The target is a cupredoxin domain-containing protein from Alphaproteobacteria.

Target sequence: MAFGVCAAWAADTVTVSQSRRVFDPPQIDIVRGTTVRFVNDDGRLLHQVYTSSPTFSFDSGEQKPGATVEARFDKPGTFTVLCGIHPKMRLSVTVR

Starting nanobody, numbered sequentially along the chain: EVQLVESGGGLVQAGGSLRLSCVASGITFSLDVRAWYRQPPGNERDWVATIGFFKNPSADSVKGRFTVSRDNAKNTLYLQMNSLEPEDTATYYCWDEDRDIWGQGTLVTVSS

The predicted pose of the binder on its target:
Amino acid sequence: MAFGVCAAWAADTVTVSQSRRVFDPPQIDIVRGTTVRFVNDDGRLLHQVYTSSPTFSFDSGEQKPGATVEARFDKPGTFTVLCGIHPKMRLSVTVR
Amino acid sequence: EVQLVESGGGLVQAGGSLRLSCVASGITFSLDVRAWYRQPPGNERDWVATIGFFKNPSADSVKGRFTVSRDNAKNTLYLQMNSLEPEDTATYYCWDEDRDIWGQGTLVTVSS
Repeated sequence: MAFGVCAAWAADTVTVSQSRRVFDPPQIDIVRGTTVRFVNDDGRLLHQVYTSSPTFSFDSGEQKPGATVEARFDKPGTFTVLCGIHPKMRLSVTVR
Repeated sequence: EVQLVESGGGLVQAGGSLRLSCVASGITFSLDVRAWYRQPPGNERDWVATIGFFKNPSADSVKGRFTVSRDNAKNTLYLQMNSLEPEDTATYYCWDEDRDIWGQGTLVTVSS
């Protein structure tokens, strides 16, 4: 990283764990172009990570235990990411 | 104590339909996540479909043919199976995720 902003060459990736039916961390603040990696760390439970908004929508479908799903956030705004299966799972993604 | 009892299995010709029921006893209505699994003869138990809070995901092999639903007044989970194929032959099990409880299963046989 040779330039005050070396992250572009490594393309920022932020990992969010799904464990005990929560997103951890439950909030992230990222820049446009960041890939969020959702890891189902919940042993034996299925998850289904999704967001739905006017500017960006994403739905993983079934996410088996141990599976990783990635989504790139290219639009600025605040997005609520949910699990389709478990009602208490909520992640706030702020994209600048 | 919570118990799950599946019913509605039987012999059906290919192309036919069946509706399976899973009645839960020992609990009041809740937002419990429940699922259908199936075990073909001589094989491992495979996931079929889940009733979630917002979404009801299903296995690719049954998409468009099987539909899950619930009737909370009867504390019953349903699996509507349409366009049945011989490969759908299996014992079908109901699973309660929070309690890790299985029913005893109901056999579905699909003949050519």

All structures and binding effects here are model predictions, so experiments might show something different.

What happens if the nanobody receives G52R/S58K, both in CDR2? The mutant is predicted to bind far worse than the starting design, which remains our reference. Binder G52 only grazes target G84 and I85, and binder S58 only grazes target E62. The mutant cannot be placed with confidence, so its contacts are unknown. Arginine may need more room than glycine leaves, but the two edits cannot be separated.

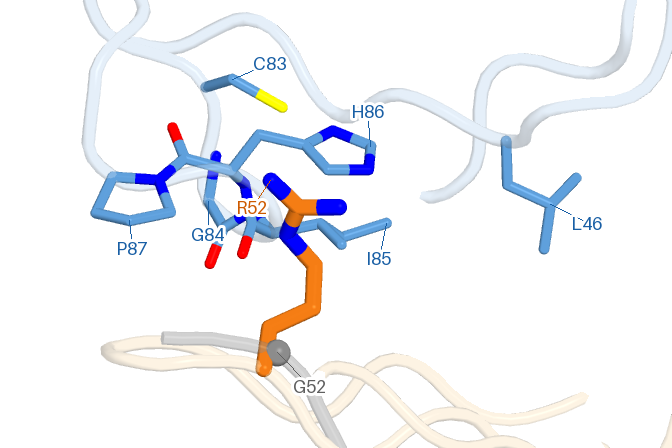
G52R overlaid on the reference pose near target G84, I85 and H86, with the old side chain gray, the new one orange and target residues blue. In every panel, a dashed line is a polar contact in that particular model; the text goes by what most predictions agree on, which may be fewer bonds.

How about F53M/E97L/D98Y, which reaches into CDR3? This combination is expected to reduce affinity. In the reference, binder F53 rests on target P87, while binder E97 and D98 form salt bridges with target R21. E97 also hydrogen-bonds to target H86. No reliable pose emerges, but neither leucine nor tyrosine offers the arginine a negative charge, which is a plausible cost.

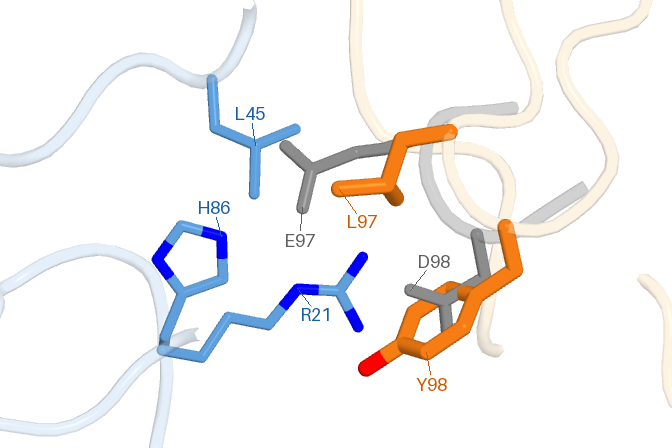
E97L and D98Y overlaid on the reference pose, with target R21, L45 and H86.

What does K55L/W95E do? It is predicted to destabilize the complex greatly. Binder K55 lies against target Q48, Y50 and G84 and pairs with target D59, whereas binder W95 just brushes target R44 and L45. The new arrangement is uncertain. Leucine may fit the lysine's site poorly, or trading a large aromatic ring for glutamate may unsettle CDR3.

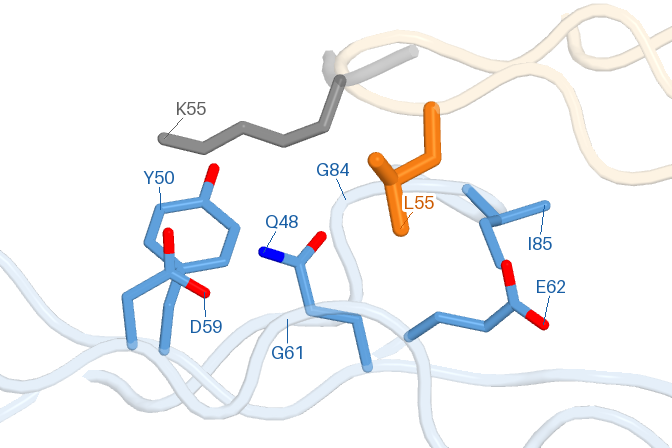
K55L among target Q48, Y50, D59 and G84.

Suppose position 55 keeps its positive charge, in F54L/K55R/A59L? The prediction is that binding gets worse. In the reference, binder F54 and K55 hydrogen-bond through their backbones to the backbone of target G84, and binder A59 hardly reaches target E62. Arginine could in principle still pair with target D59, but there is no dependable structure to show it. Keeping that charge is not enough in this combination.

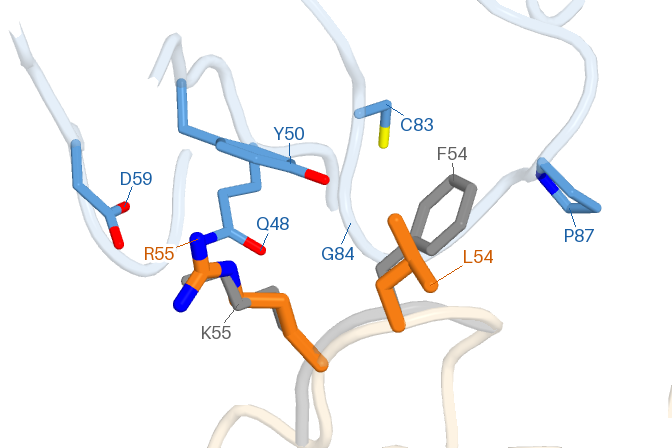
K55R and F54L with target Q48, Y50, D59 and G84.

What would you expect from F53K/D100N? The pair is predicted to be harmful. Binder F53 has a backbone hydrogen bond to target I85 and leans on target P87, and binder D100 forms a salt bridge with target R44. The mutant's placement is unresolved. Lysine seems a poorer partner for a proline ring, and asparagine lacks the charge for a salt bridge, so either edit could contribute.

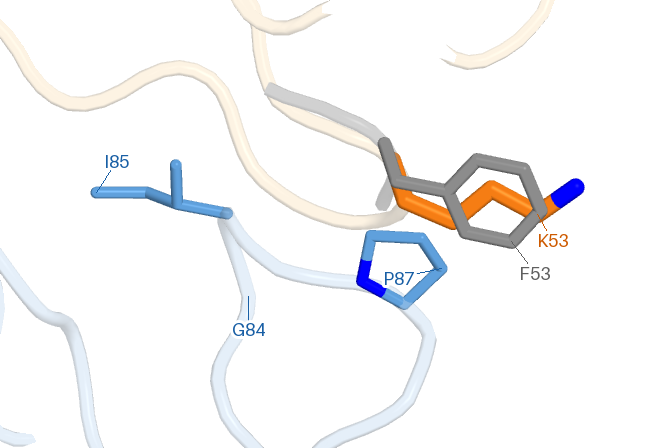
F53K beside target G84, I85 and P87.

And if a tyrosine comes with two neutral amides, in F53Y/E97N/D98Q? Affinity is expected to fall sharply. Tyrosine keeps an aromatic ring where binder F53 meets target P87, but the other edits remove the acids that pair with target R21. Although no trustworthy pose is found, nonpolar and polar replacements of these acids have now both fared badly, suggesting that some negative charge is needed here.

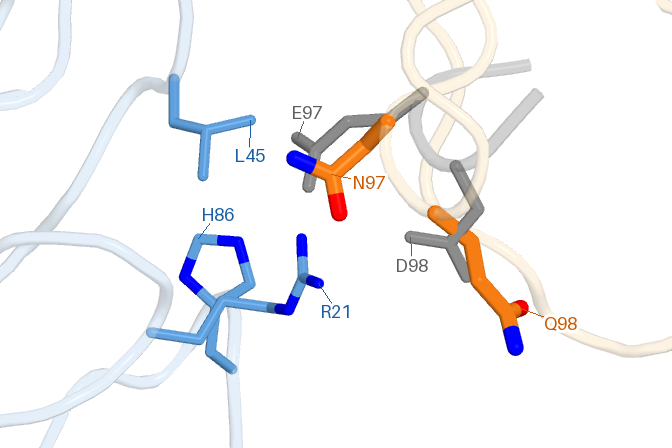
E97N and D98Q with target R21, L45 and H86.

Where does F54I/K55F take us? It is expected to enhance affinity, and this mutant becomes the reference. Binder I54 keeps the packing and backbone hydrogen bond that F54 had with target G84. Binder F55 gives up target D59 and Y50, retains target Q48 and G84, and adds packing against target G61, E62 and I85.

Elsewhere, binder F53 gains a backbone hydrogen bond to target G84. Target E62 picks up packing from binder P57 and a salt bridge from binder K63, while binder E97 stops packing against target H86. A broad ring may seat CDR2 well enough to outweigh the lost lysine salt bridge, though I54 may share the credit.

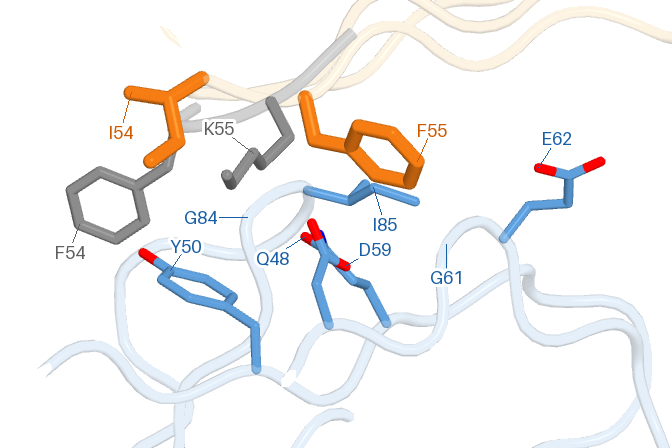
K55F and F54I with target Q48, Y50, D59, G61, E62, G84 and I85.

What comes of adding R34M/S58H? The pair is predicted to stabilize the complex, so both edits join the reference. Binder position 34, in CDR1, has no lasting contact with the target as either arginine or methionine. Binder H58, like the serine before it, only skims target E62. The contacts do not explain this gain.

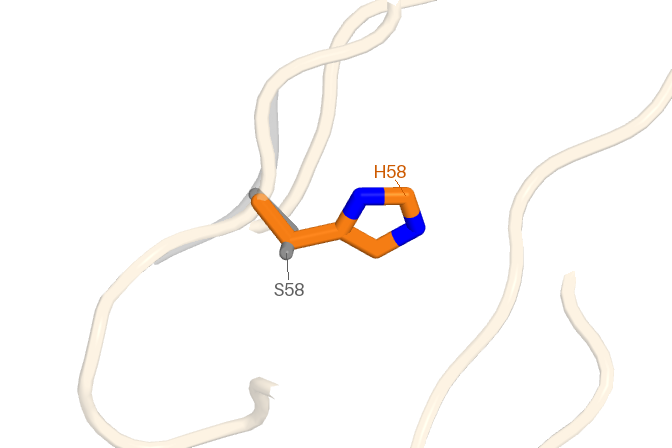
S58H, with no target residue near enough to be drawn.

How does F53Y/F55I/E97D compare, with each edit staying in a similar chemical class? It is predicted to bind much worse than the reference. Its pose is unclear, leaving us to reason from the old contacts. Isoleucine lacks the flat face that binder F55 lays across target Q48, G61 and E62. Aspartate keeps the charge of binder E97 but may be too short to reach both target R21 and H86. The tyrosine's share is unknown.

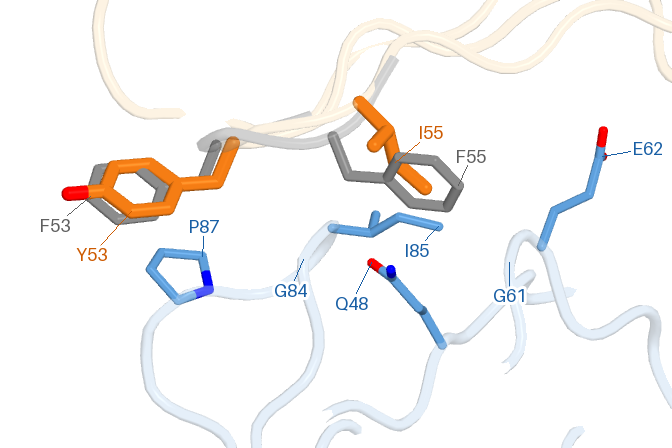
F55I and F53Y with target Q48, G61, E62, I85 and P87.

What about G52R/F55Y/D98S? A large loss of affinity is expected. In the current reference, binder D98 only brushes target R21, so there is little direct contact for serine to lose. Arginine at binder position 52 could again crowd target G84 and I85, and the hydroxyl of binder Y55 may not suit the phenylalanine's site. Without a settled pose, both remain guesses.

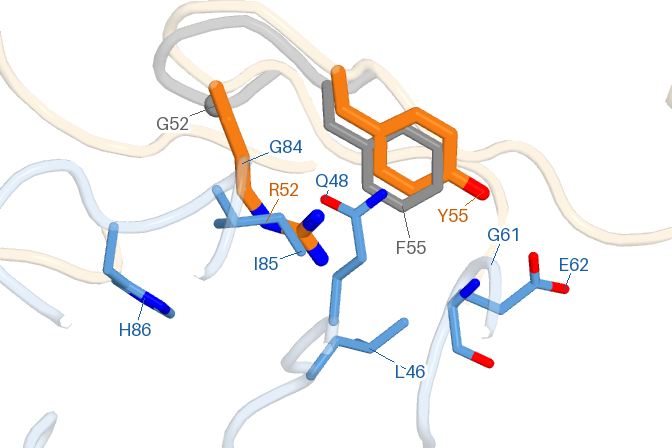
F55Y and G52R overlaid on the reference pose, near target Q48, E62, G84 and I85.

What if two aromatic rings come in through P57H/E97F? They are predicted to be very harmful together. Binder P57 sits against target E62 and I85, while binder E97 engages target R21, L45 and H86. The mutant has no convincing placement. Phenylalanine might suit target L45, but it can supply neither the salt bridge nor a side-chain hydrogen bond, and losing proline may also loosen CDR2.

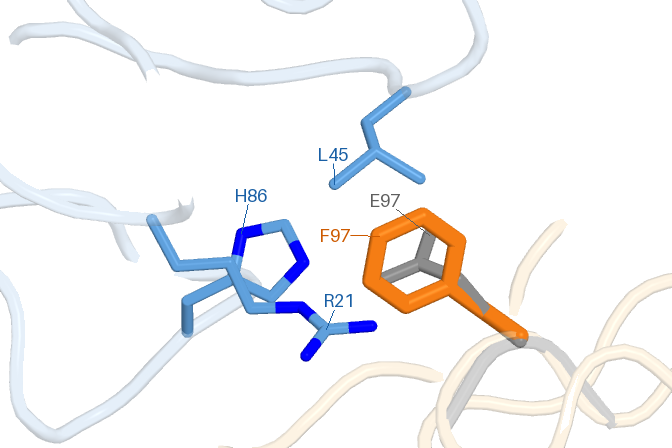
E97F overlaid on the reference pose, with target R21, L45 and H86.

How does F53L/D100Y fare? This mutant is predicted to bind far worse. Binder L53 preserves the backbone hydrogen bonds to target G84 and I85 and still touches target P87, and binder I54 even gains contact with target Y50. Binder Y100, however, loses the salt bridge to target R44 and finds no steady partner. That lost pairing is the most visible explanation, though the smaller side chain at 53 could also matter.

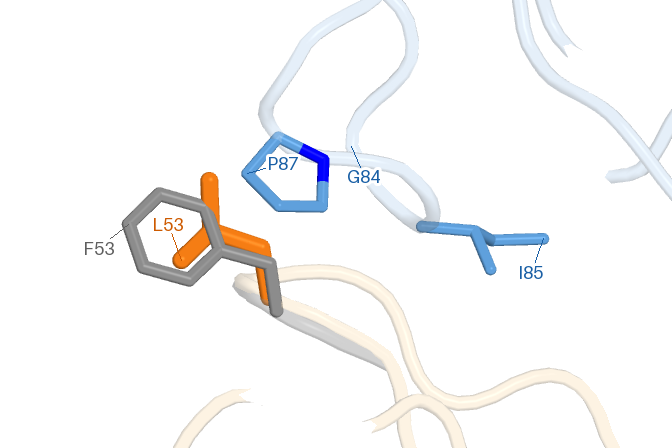
F53L with target G84, I85 and P87.

What follows when three aromatic residues turn aliphatic, in F53I/F55L/W95V? The edits are expected to reduce affinity severely. In the reference, binder F53 covers target P87, binder F55 spans the patch around target Q48, G61 and I85, and binder W95 lightly touches target R44 and L45. Smaller side chains may cover these surfaces less well, but the mutant's geometry is too uncertain to tell.

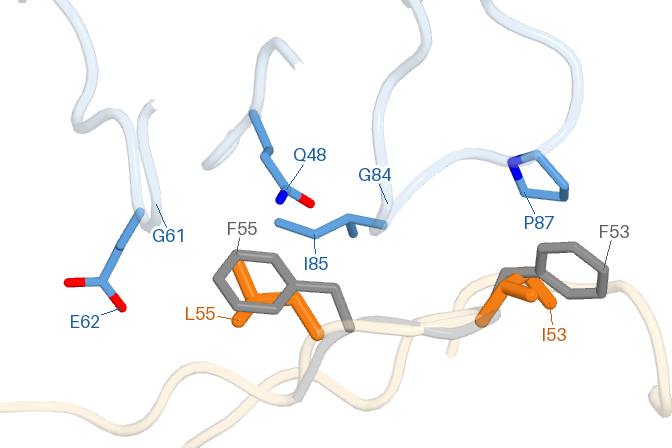
F55L and F53I with target Q48, G61, E62, I85 and P87.

And three neighboring edits, F53I/I54L/F55R? They are predicted to destabilize the complex strongly. These binder positions all make backbone hydrogen bonds with target G84 in the reference, and no reliable pose shows whether the bonds survive. Side chains help position a backbone, so the edits may disturb this pairing. Any attraction between the new arginine and target D59 appears insufficient to compensate.

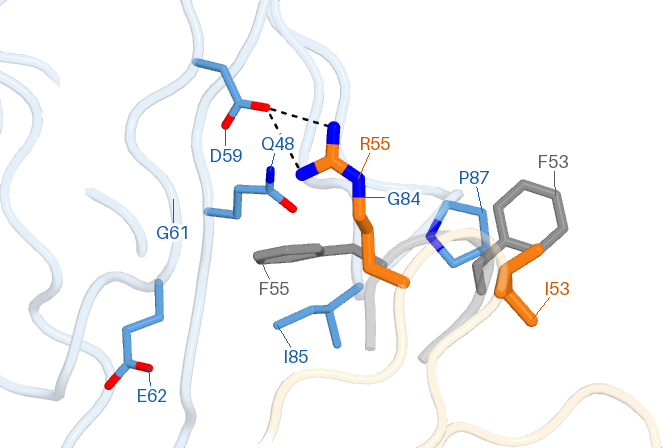
F55R and F53I with target Q48, D59, E62, G84 and P87.

What is your guess for F53Y/N56T/D98N? The set is predicted to be helpful, and all three edits pass into the reference. Binder Y53 keeps the backbone hydrogen bonds to target G84 and I85 and the contact with target P87. Binder T56, like N56, has no persistent target partner, and binder N98 grazes target R21 as D98 did. Binder P57 loses its packing against target I85.

Nothing in these contacts accounts for the gain. Still, the charge at binder position 98 appears dispensable here, and the earlier mutants containing F53Y may have suffered from their other edits, since both also changed binder E97.

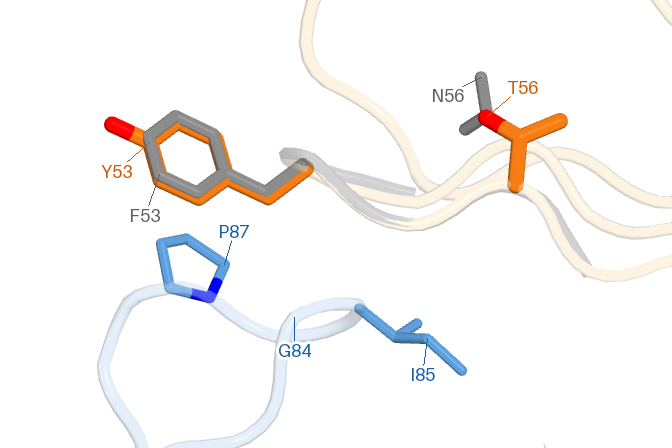
F53Y and N56T with target G84, I85 and P87.

What if two starting residues return, through Y53F/F55K? Binding is predicted to be much worse. Binder K55 recovers its salt bridge with target D59 and its contact with target Y50, but lacks the ring's packing against target G61, E62 and I85. Binder position 53 loses its backbone hydrogen bond to target G84, while binder T50 gains contact with target I85. Since F53 made that bond when F55 was present, the lysine is the likelier cause.

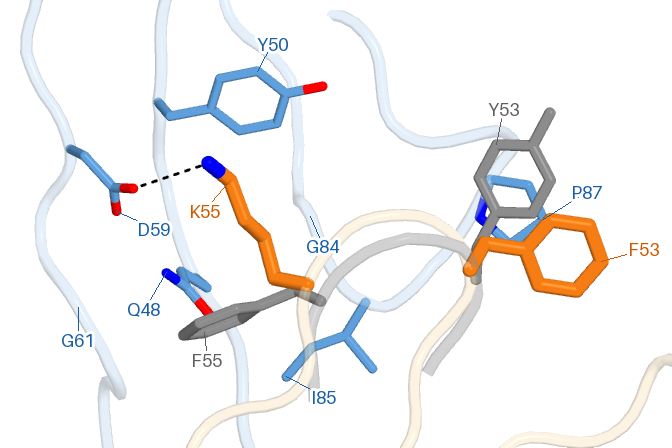
F55K and Y53F with target Q48, Y50, D59, G84, I85 and P87.

How does the complex respond to G52Q/F55I? The pair is expected to reduce affinity greatly, and the reference stands. Glutamine adds bulk where binder G52 lies close to target G84 and I85, and isoleucine removes the binder ring that rests on those same residues. The mutant cannot be positioned reliably, but crowding at 52 and poorer coverage at 55 would both fit the earlier results.

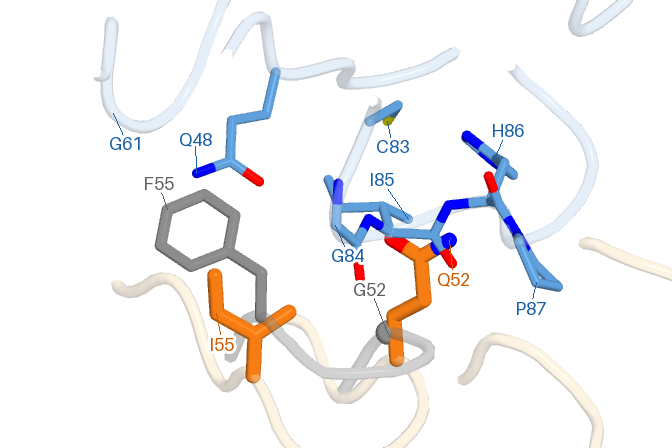
F55I and G52Q overlaid on the reference pose, near target Q48, G61, G84 and I85.

The best design therefore carries R34M/F53Y/F54I/K55F/N56T/S58H/D98N. It is predicted to bind far better than the starting nanobody, with moderate confidence in the modelled interface.

Final sequence: EVQLVESGGGLVQAGGSLRLSCVASGITFSLDVMAWYRQPPGNERDWVATIGYIFTPHADSVKGRFTVSRDNAKNTLYLQMNSLEPEDTATYYCWDENRDIWGQGTLVTVSS

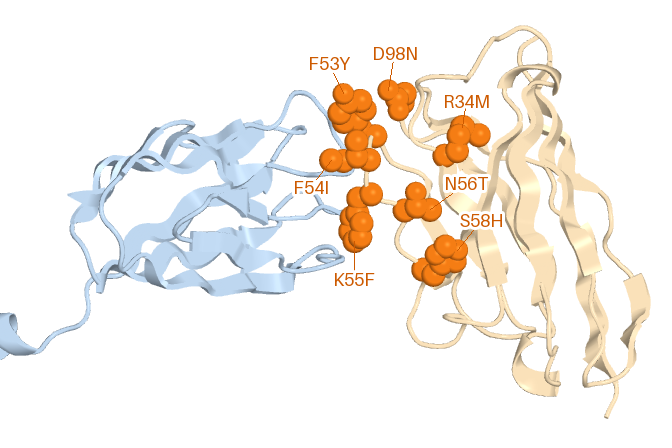
The whole final complex, with the target pale blue, the binder pale orange and the side chains that differ from the start as orange spheres.

So what does this target want from a binder? The predictions favor a CDR2 whose backbone at positions 53 to 55 pairs with the target loop at G84 and I85. On that backbone they favor an aromatic residue at 53 against target P87, a hydrophobic one such as isoleucine at 54, and phenylalanine at 55 across target Q48, G61, E62, G84 and I85. In CDR3 they favor glutamate at 97 for target R21 and H86, and aspartate at 100 for target R44, while 98 can be neutral. Further packing comes from binder V33 on target I85, binder W47 on target L46, E62 and K64, and binder P57 on target E62. Binder D60 sits near the like charge of target E62, a possible weakness that no mutant tests.

The predictions argue against bulk at binder position 52, aliphatic or positive side chains at 53 and 55, and replacing the acids at 97 and 100. Because every mutant combines edits, each of these preferences is an inference. Together they point to a binder that pairs its backbone with the target loop, supports that pairing with aromatic rings, and meets the target's arginines with acids.